# Mutating a nanobody against a helix-turn-helix protein

The target is a helix-turn-helix conjugative transposon-like domain-containing protein from *Chengkuizengella*.

Target sequence: MQKEGNSNHTSEDRYFLTLVEKAKTGDKESMNEILQLFEEDILKLIKYIPMPREDANQALITEFLSLILEEPKKN

Starting nanobody, numbered sequentially rather than by an antibody scheme: EVQLVESGGGLVQAGESLRLSCAASGSTSFIFSTGWYRQPPGKQREGVAAITFFGSTIYAESVKGRFAISKANAKNTVYLQMNSLRPEDTAVYYCKVDRFSREYWGQGTQVTVSS

Predicted structure:
């Protein structure tokens, strides 16, 4: 059973949202931390993009940051 | 903590359709991707389809044009529409979520396609 500890996922969510708020003000360290949180997720997708690996990585990072920094808060 | 519940599996005849559902609960904010995997009898688990945070879809070659993955935003649910089913699609189908570089798996739902 994995239904205990409601506060654990709340703390992780709050930490992530704090990073997003800082990154929106231009804080580069927070932006790097966001990318580190999703590093393995991004790496898994690179192989499905028909581009050189470095270009695919840059394209994914750019699109990911655009979505994270421009949309989540306004809905 | 993300918990996943698959549903929609069953027994169907070749050529028919099924729609699988994967409902996510718990810490579901900022899910990076949701995918479907399957394990045919006596074989290793293999990827079927995925939908990402970006809305992009990825399909295994063997299901392209027959299966479609989609997401219902308000319900934290991802669907796999499986059309033109074949006996080789028979497998236990598993949902997987990627979040903050961790993987979460459901318990699986059986799909059996008879000829």

Every structure here, and every verdict on whether a mutation helps, harms or spares binding, comes from computation rather than measurement.

## Contacts from CDR3 and CDR2

The first mutant changes S to K at position 101, in the nanobody's CDR3. The serine sits against target E40 in a web of hydrogen bonds, involving the target backbone at L37, E39 and E40 as well as D41. The mutation is predicted to be strongly deleterious, and no reliable bound structure emerges. Despite the acidic neighbors, lysine is probably too long for a spot where a small hydroxyl meets the backbone. The starting design remains the parent, the best design so far and the one from which the next mutant is made.

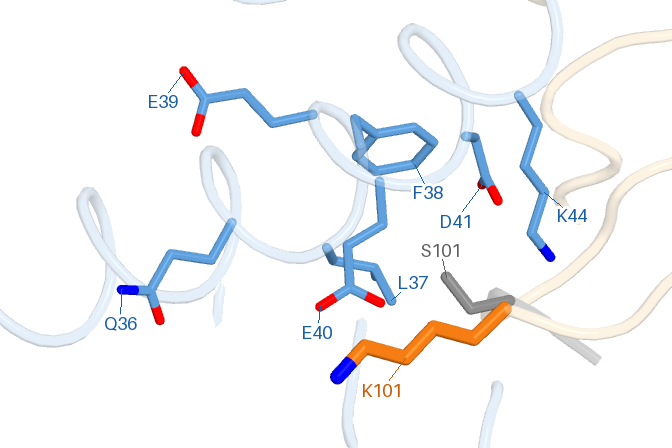
S to K at position 101, with the old side chain in gray, the new one in orange and target residues, including L37, E40 and D41, in blue. In every panel, a dashed line is a polar contact in that particular model; the text follows the consensus of the predictions, so the two can differ.

In CDR2, F to S at position 54 removes a ring that touches target L45, L60, E63, F64 and L67. This is predicted to be neutral, so the parent stays. The serine contacts only E63, to which it hydrogen bonds, while the binder's F53 gains target E63 and loses I68. The new polar contact may offset the lost hydrophobic packing.

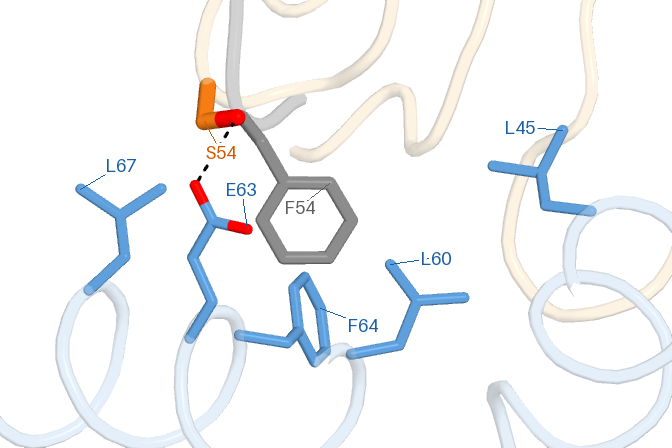
F to S at position 54, near target L45, L60, E63, F64 and L67.

## The CDR1 loop

Next comes F to T at position 30, where the phenylalanine rests on target F16, L17 and I68. The change is predicted to be highly deleterious, and the mutant cannot be placed on the target with confidence. Threonine is short and partly polar, so it likely leaves much of this hydrophobic patch uncovered.

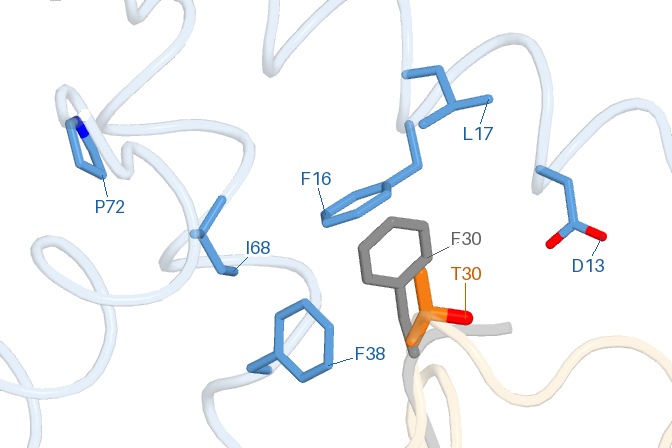
F to T at position 30, near target F16, L17 and I68.

The binder's F32 lies among target F38, D41, I42, L45 and F64. Mutating F to W at position 32 is predicted to be severely deleterious. There is no dependable model of the new contacts, but a site that surrounds a phenyl ring so closely may have no room for the larger indole.

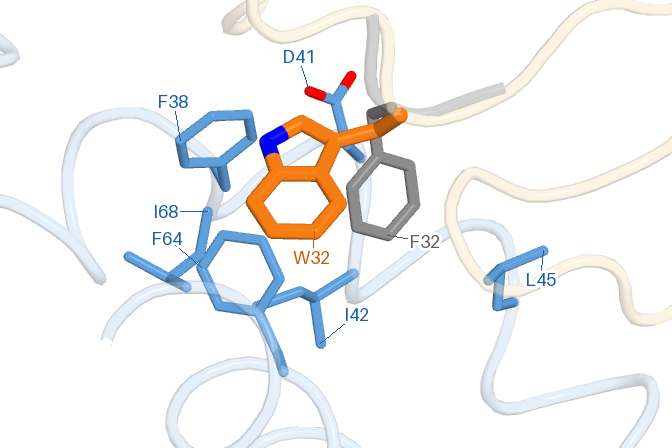
F to W at position 32, overlaid on the parent's pose among target F38, D41, I42, L45 and F64.

S to N at position 27 alters a residue whose only contact is target H9. This mutant is predicted to be strongly deleterious, with its binding geometry left uncertain. The serine's modest contact does not explain so large an effect.

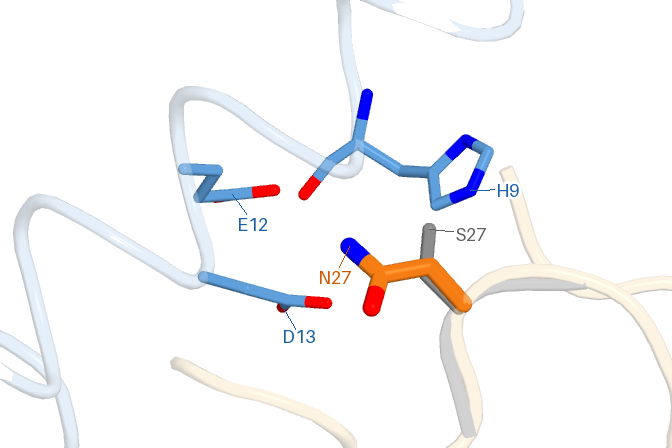
S to N at position 27, overlaid on the parent's pose beside target H9, E12 and D13.

## CDR3 and the surface around target L45 and Y48

The binder's D98, in CDR3, forms a salt bridge with target K44 while lying close to the like-charged target D41. D to H at position 98 is predicted to be deleterious by a wide margin, and gives no trustworthy complex. A mostly uncharged histidine should ease repulsion from D41, so the result suggests that the attraction to K44, or the compact shape of aspartate, matters more.

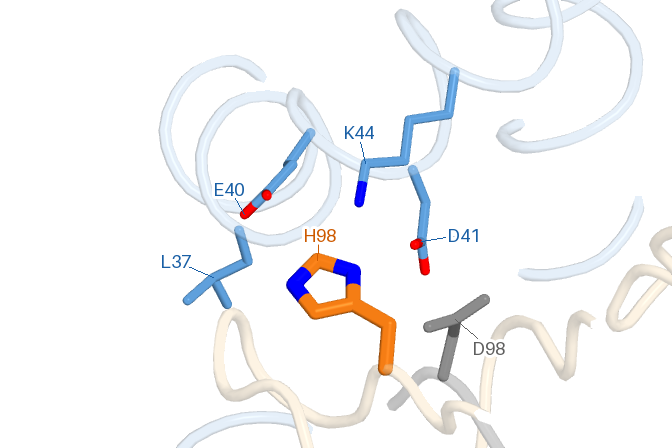
D to H at position 98, near target E40, D41 and K44.

One residue along, R to G at position 99 removes a side chain that forms salt bridges with target E12 and D13. The effect is predicted to be strongly deleterious, and the bound arrangement is unresolved. Glycine offers this acidic patch no positive charge, and its flexibility may also loosen CDR3.

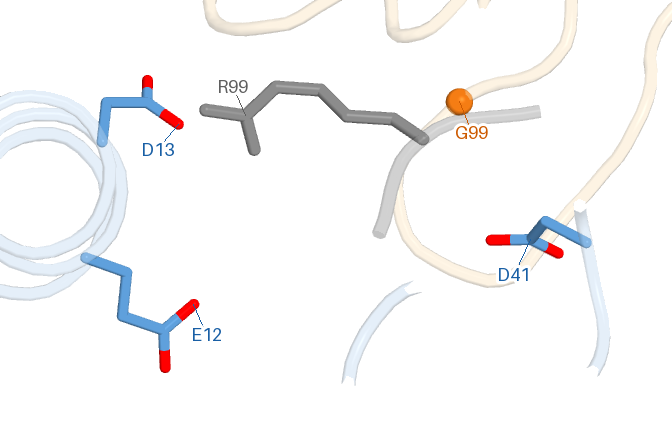
R to G at position 99, near target E12, D13 and D41.

Over in CDR2, the binder's I58 leans on target Y48. I to G at position 58 is predicted to be deleterious, though less drastically. The new contacts cannot be assigned reliably, but the likely cost is the loss of a nonpolar surface for the tyrosine ring to lie against.

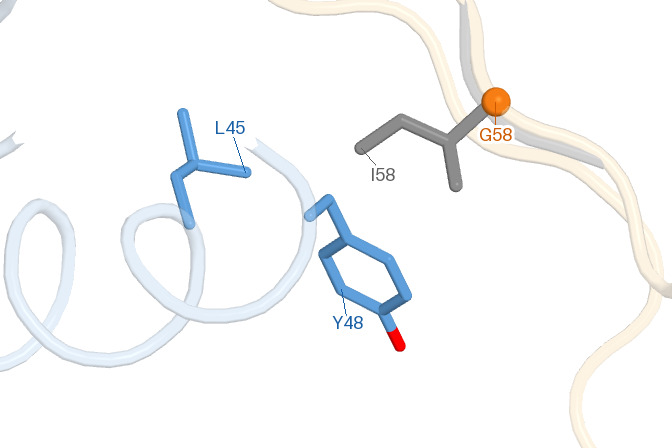
I to G at position 58, overlaid on the parent's pose beside target L45 and Y48.

F to I at position 100 replaces a CDR3 ring that contacts target E12, F16 and F38. The swap is predicted to be highly deleterious, with no convincing placement on the target. Isoleucine is still hydrophobic, which suggests that the site depends on the reach or flat shape of a ring beside the target's own phenylalanines.

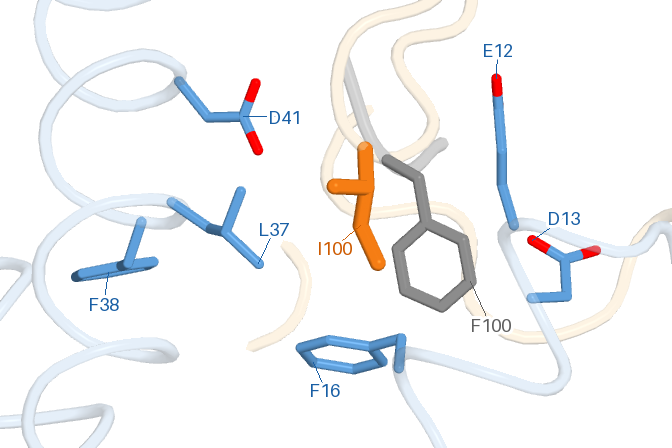
F to I at position 100, near target E12, F16 and F38.

The binder's T52, in CDR2, touches target L45. T to Q at position 52 is predicted to be neutral and is not carried forward. Glutamine still touches L45, although the binder's F53 loses target I68 and its F54 loses target F64 and L67. This loop seems able to absorb a longer polar side chain and some loss of packing.

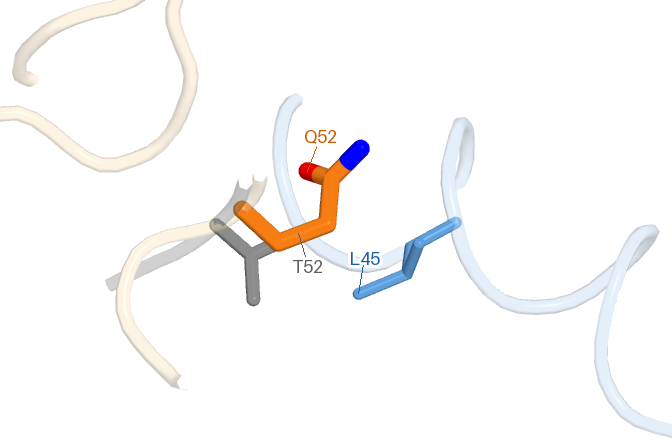
T to Q at position 52, beside target L45.

Returning to CDR3, D to E at position 98 lengthens the acidic side chain that pairs with target K44 near target D41. It is predicted to be deleterious, though milder than histidine at the same position, and the complex is again poorly defined. Together these mutants suggest that the negative charge helps, and that it works best at the shorter reach of aspartate.

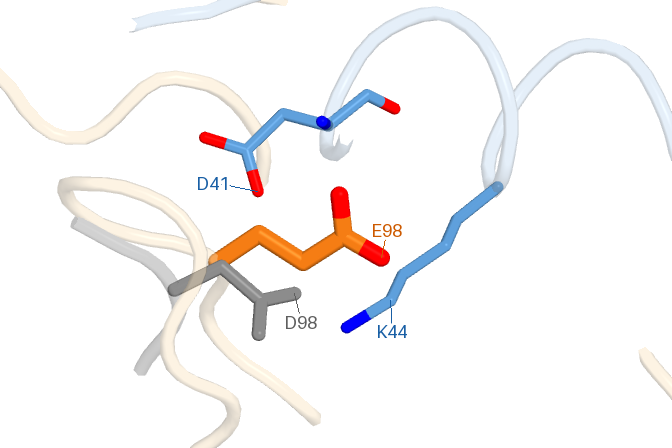
D to E at position 98, with target D41 and K44.

With F to V at position 100, a small branched residue takes the place of the ring lying against target E12, F16 and F38. The outcome is predicted to be severely deleterious, and no credible binding mode is found. Like isoleucine, valine probably cannot fill the space that phenylalanine occupies.

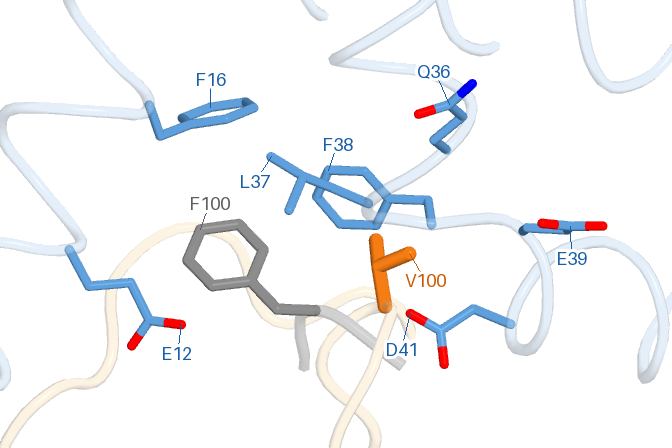
F to V at position 100, overlaid on the parent's pose near target E12, F16 and F38.

Farther along CDR3, the binder's R102 makes a salt bridge with target E12. R to Y at position 102 is predicted to be strongly deleterious. Where the tyrosine would sit is unclear, but it cannot supply a positive charge, and the lost pairing with E12 is a plausible cause.

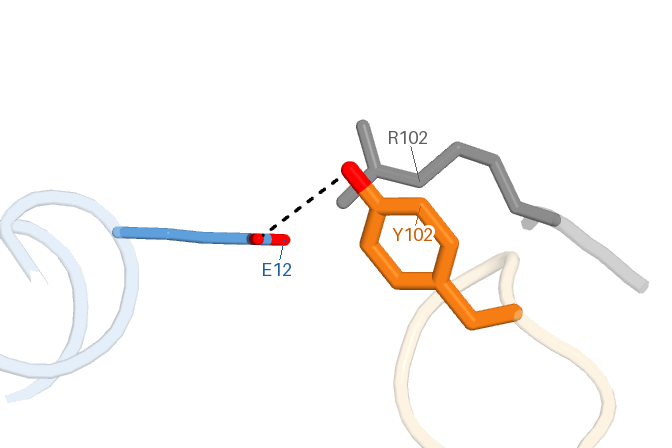
R to Y at position 102, beside target E12.

I to A at position 58 trims the CDR2 side chain that meets target Y48 down to a methyl group. This is predicted to be deleterious, as glycine was, and leaves the docking in doubt. A methyl group is presumably too short to stand in for isoleucine against the ring.

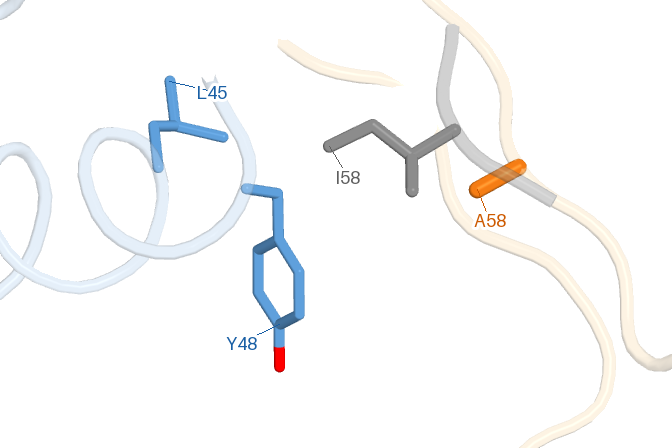
I to A at position 58, beside target L45 and Y48.

S to L at position 101 puts a hydrophobic residue where serine hydrogen bonds to target L37, E39, E40 and D41. The mutation is predicted to be highly deleterious, and yields no structure firm enough to interpret. Leucine and lysine differ in charge but both add bulk and remove the hydroxyl, which points to those shared features as the problem. The parent is still the starting design.

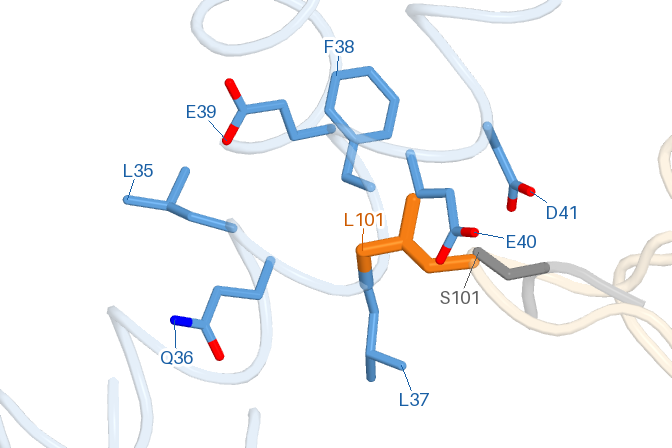
S to L at position 101, near target L37, E39, E40 and D41.

## The aromatic residues of CDR1 and CDR2

F to W at position 30 enlarges the CDR1 ring that covers target F16, L17 and I68. The change is predicted to be beneficial, and this mutant becomes the parent. The nanobody shifts on the target, with the tryptophan contacting F16 and I68 but no longer L17. Set beside the threonine result, this suggests that the patch favors a broad aromatic surface, although the shift itself may contribute.

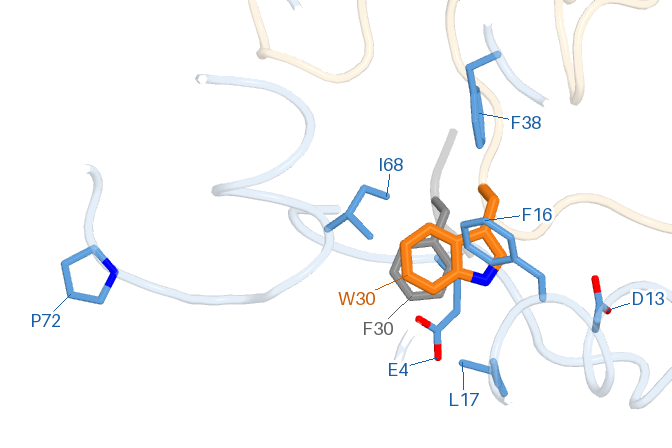
F to W at position 30, near target F16, L17 and I68.

In the new parent, CDR2 residue F53 touches target F64, L67 and I68. F to M at position 53 is predicted to be beneficial, and it joins W30 in the parent. Methionine keeps F64 and L67 while giving up I68, so the contacts alone do not explain the gain. Its flexible, nonpolar chain may settle against this helix more easily than a rigid ring.

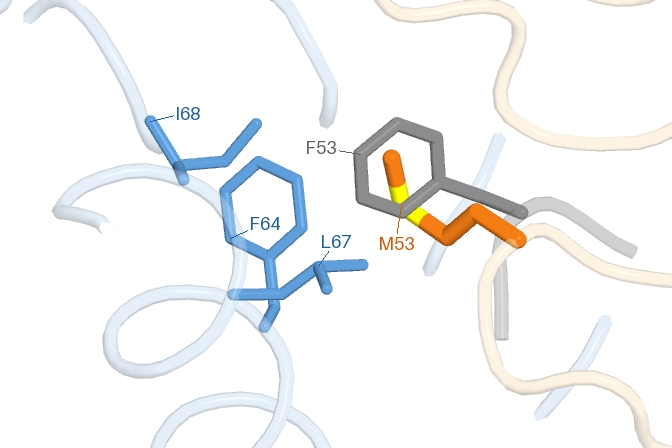
F to M at position 53, beside target F64, L67 and I68.

F to Y at position 32 adds a hydroxyl to the CDR1 ring nestled among target F38, D41, I42, L45 and F64. This is predicted to be strongly deleterious, so the parent keeps F32.

The tyrosine retains F38, D41 and I42 and hydrogen bonds to target E63, but loses L45 and F64 as the nanobody moves. Elsewhere, the binder's W30 trades target I68 for L67, its T52 leaves target L45, and its M53 leaves target F64. Binder residues Y37 and G47 pick up target Y48, through packing and a backbone hydrogen bond respectively. Accommodating the hydroxyl seems to pull the interface out of register, at a cost the new contacts do not repay. As with tryptophan, the site appears to resist a side chain larger than phenylalanine.

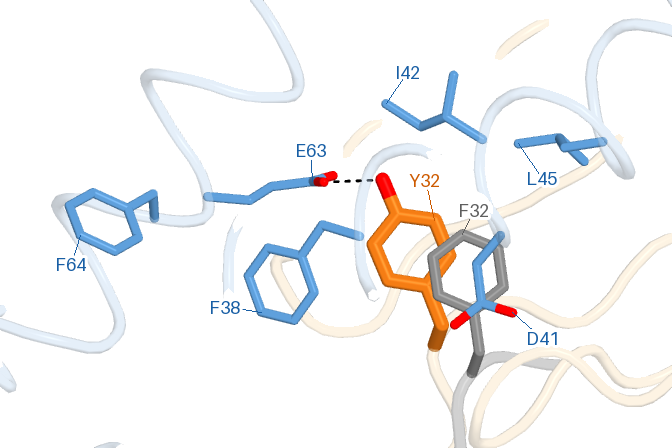
F to Y at position 32, among target F38, D41, I42, L45, E63 and F64.

## The acidic patch at target E12 and D13

R to K at position 99 changes the shape of the positive CDR3 side chain that pairs with target E12 and D13. Relative to the parent carrying W30 and M53, it is predicted to be beneficial, and it is kept. Lysine forms a salt bridge with D13 alone, and the backbone of the binder's F100 gains a hydrogen bond to target D41. Unlike glycine, lysine preserves the charge, and its slimmer tip may let the loop seat itself better.

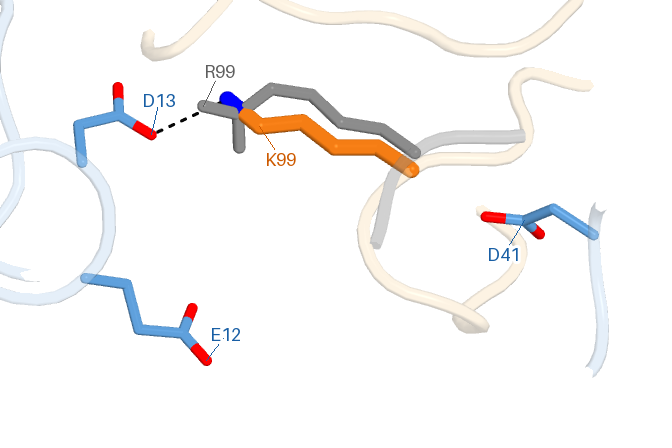
R to K at position 99, near target E12, D13 and D41.

## The interface as a whole

The best design combines F to W at position 30, F to M at position 53 and R to K at position 99. Together they are predicted to be strongly beneficial relative to the start, and the interface is modelled with confidence. In this complex, the binder's W30 lies against target D13, F16 and L17.

Final sequence: EVQLVESGGGLVQAGESLRLSCAASGSTSWIFSTGWYRQPPGKQREGVAAITMFGSTIYAESVKGRFAISKANAKNTVYLQMNSLRPEDTAVYYCKVDKFSREYWGQGTQVTVSS

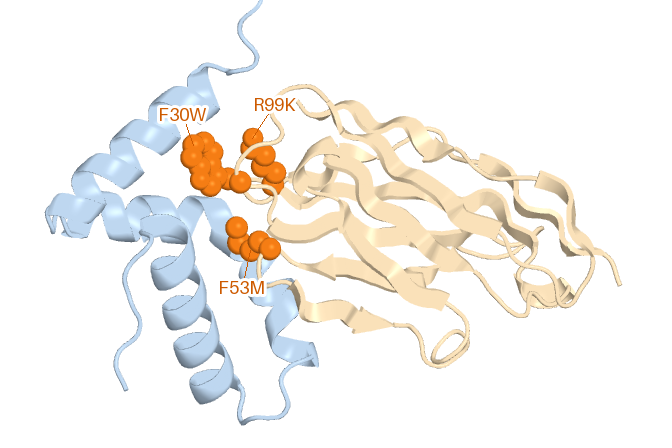
The final complex, with the target in pale blue, the nanobody in pale orange and the side chains that differ from the start as orange spheres.

The predictions favor a binder that covers the target's hydrophobic helical surfaces with rings of the appropriate size. That means tryptophan at binder position 30, over target F16, and phenylalanine at positions 32 and 100, around target F38. Avoid small or branched replacements at 30 and 100, and larger or hydroxyl-bearing rings at 32.

In CDR3, they favor a small serine at 101 for hydrogen bonding to the target backbone, along with matched charges: aspartate at 98 for target K44, lysine at 99 for target D13, and arginine at 102 for target E12. Removing those charges, lengthening the acid at 98 or adding bulk at 101 is expected to weaken binding. The binder's E103 also pairs with target K44, but is untested.

CDR2 looks more adaptable, with methionine preferred at 53, and glutamine at 52 or serine at 54 tolerated. Even so, the predictions favor keeping a substantial hydrophobic side chain such as isoleucine at 58, against target Y48, and in CDR1 they prefer serine to asparagine at 27, beside target H9.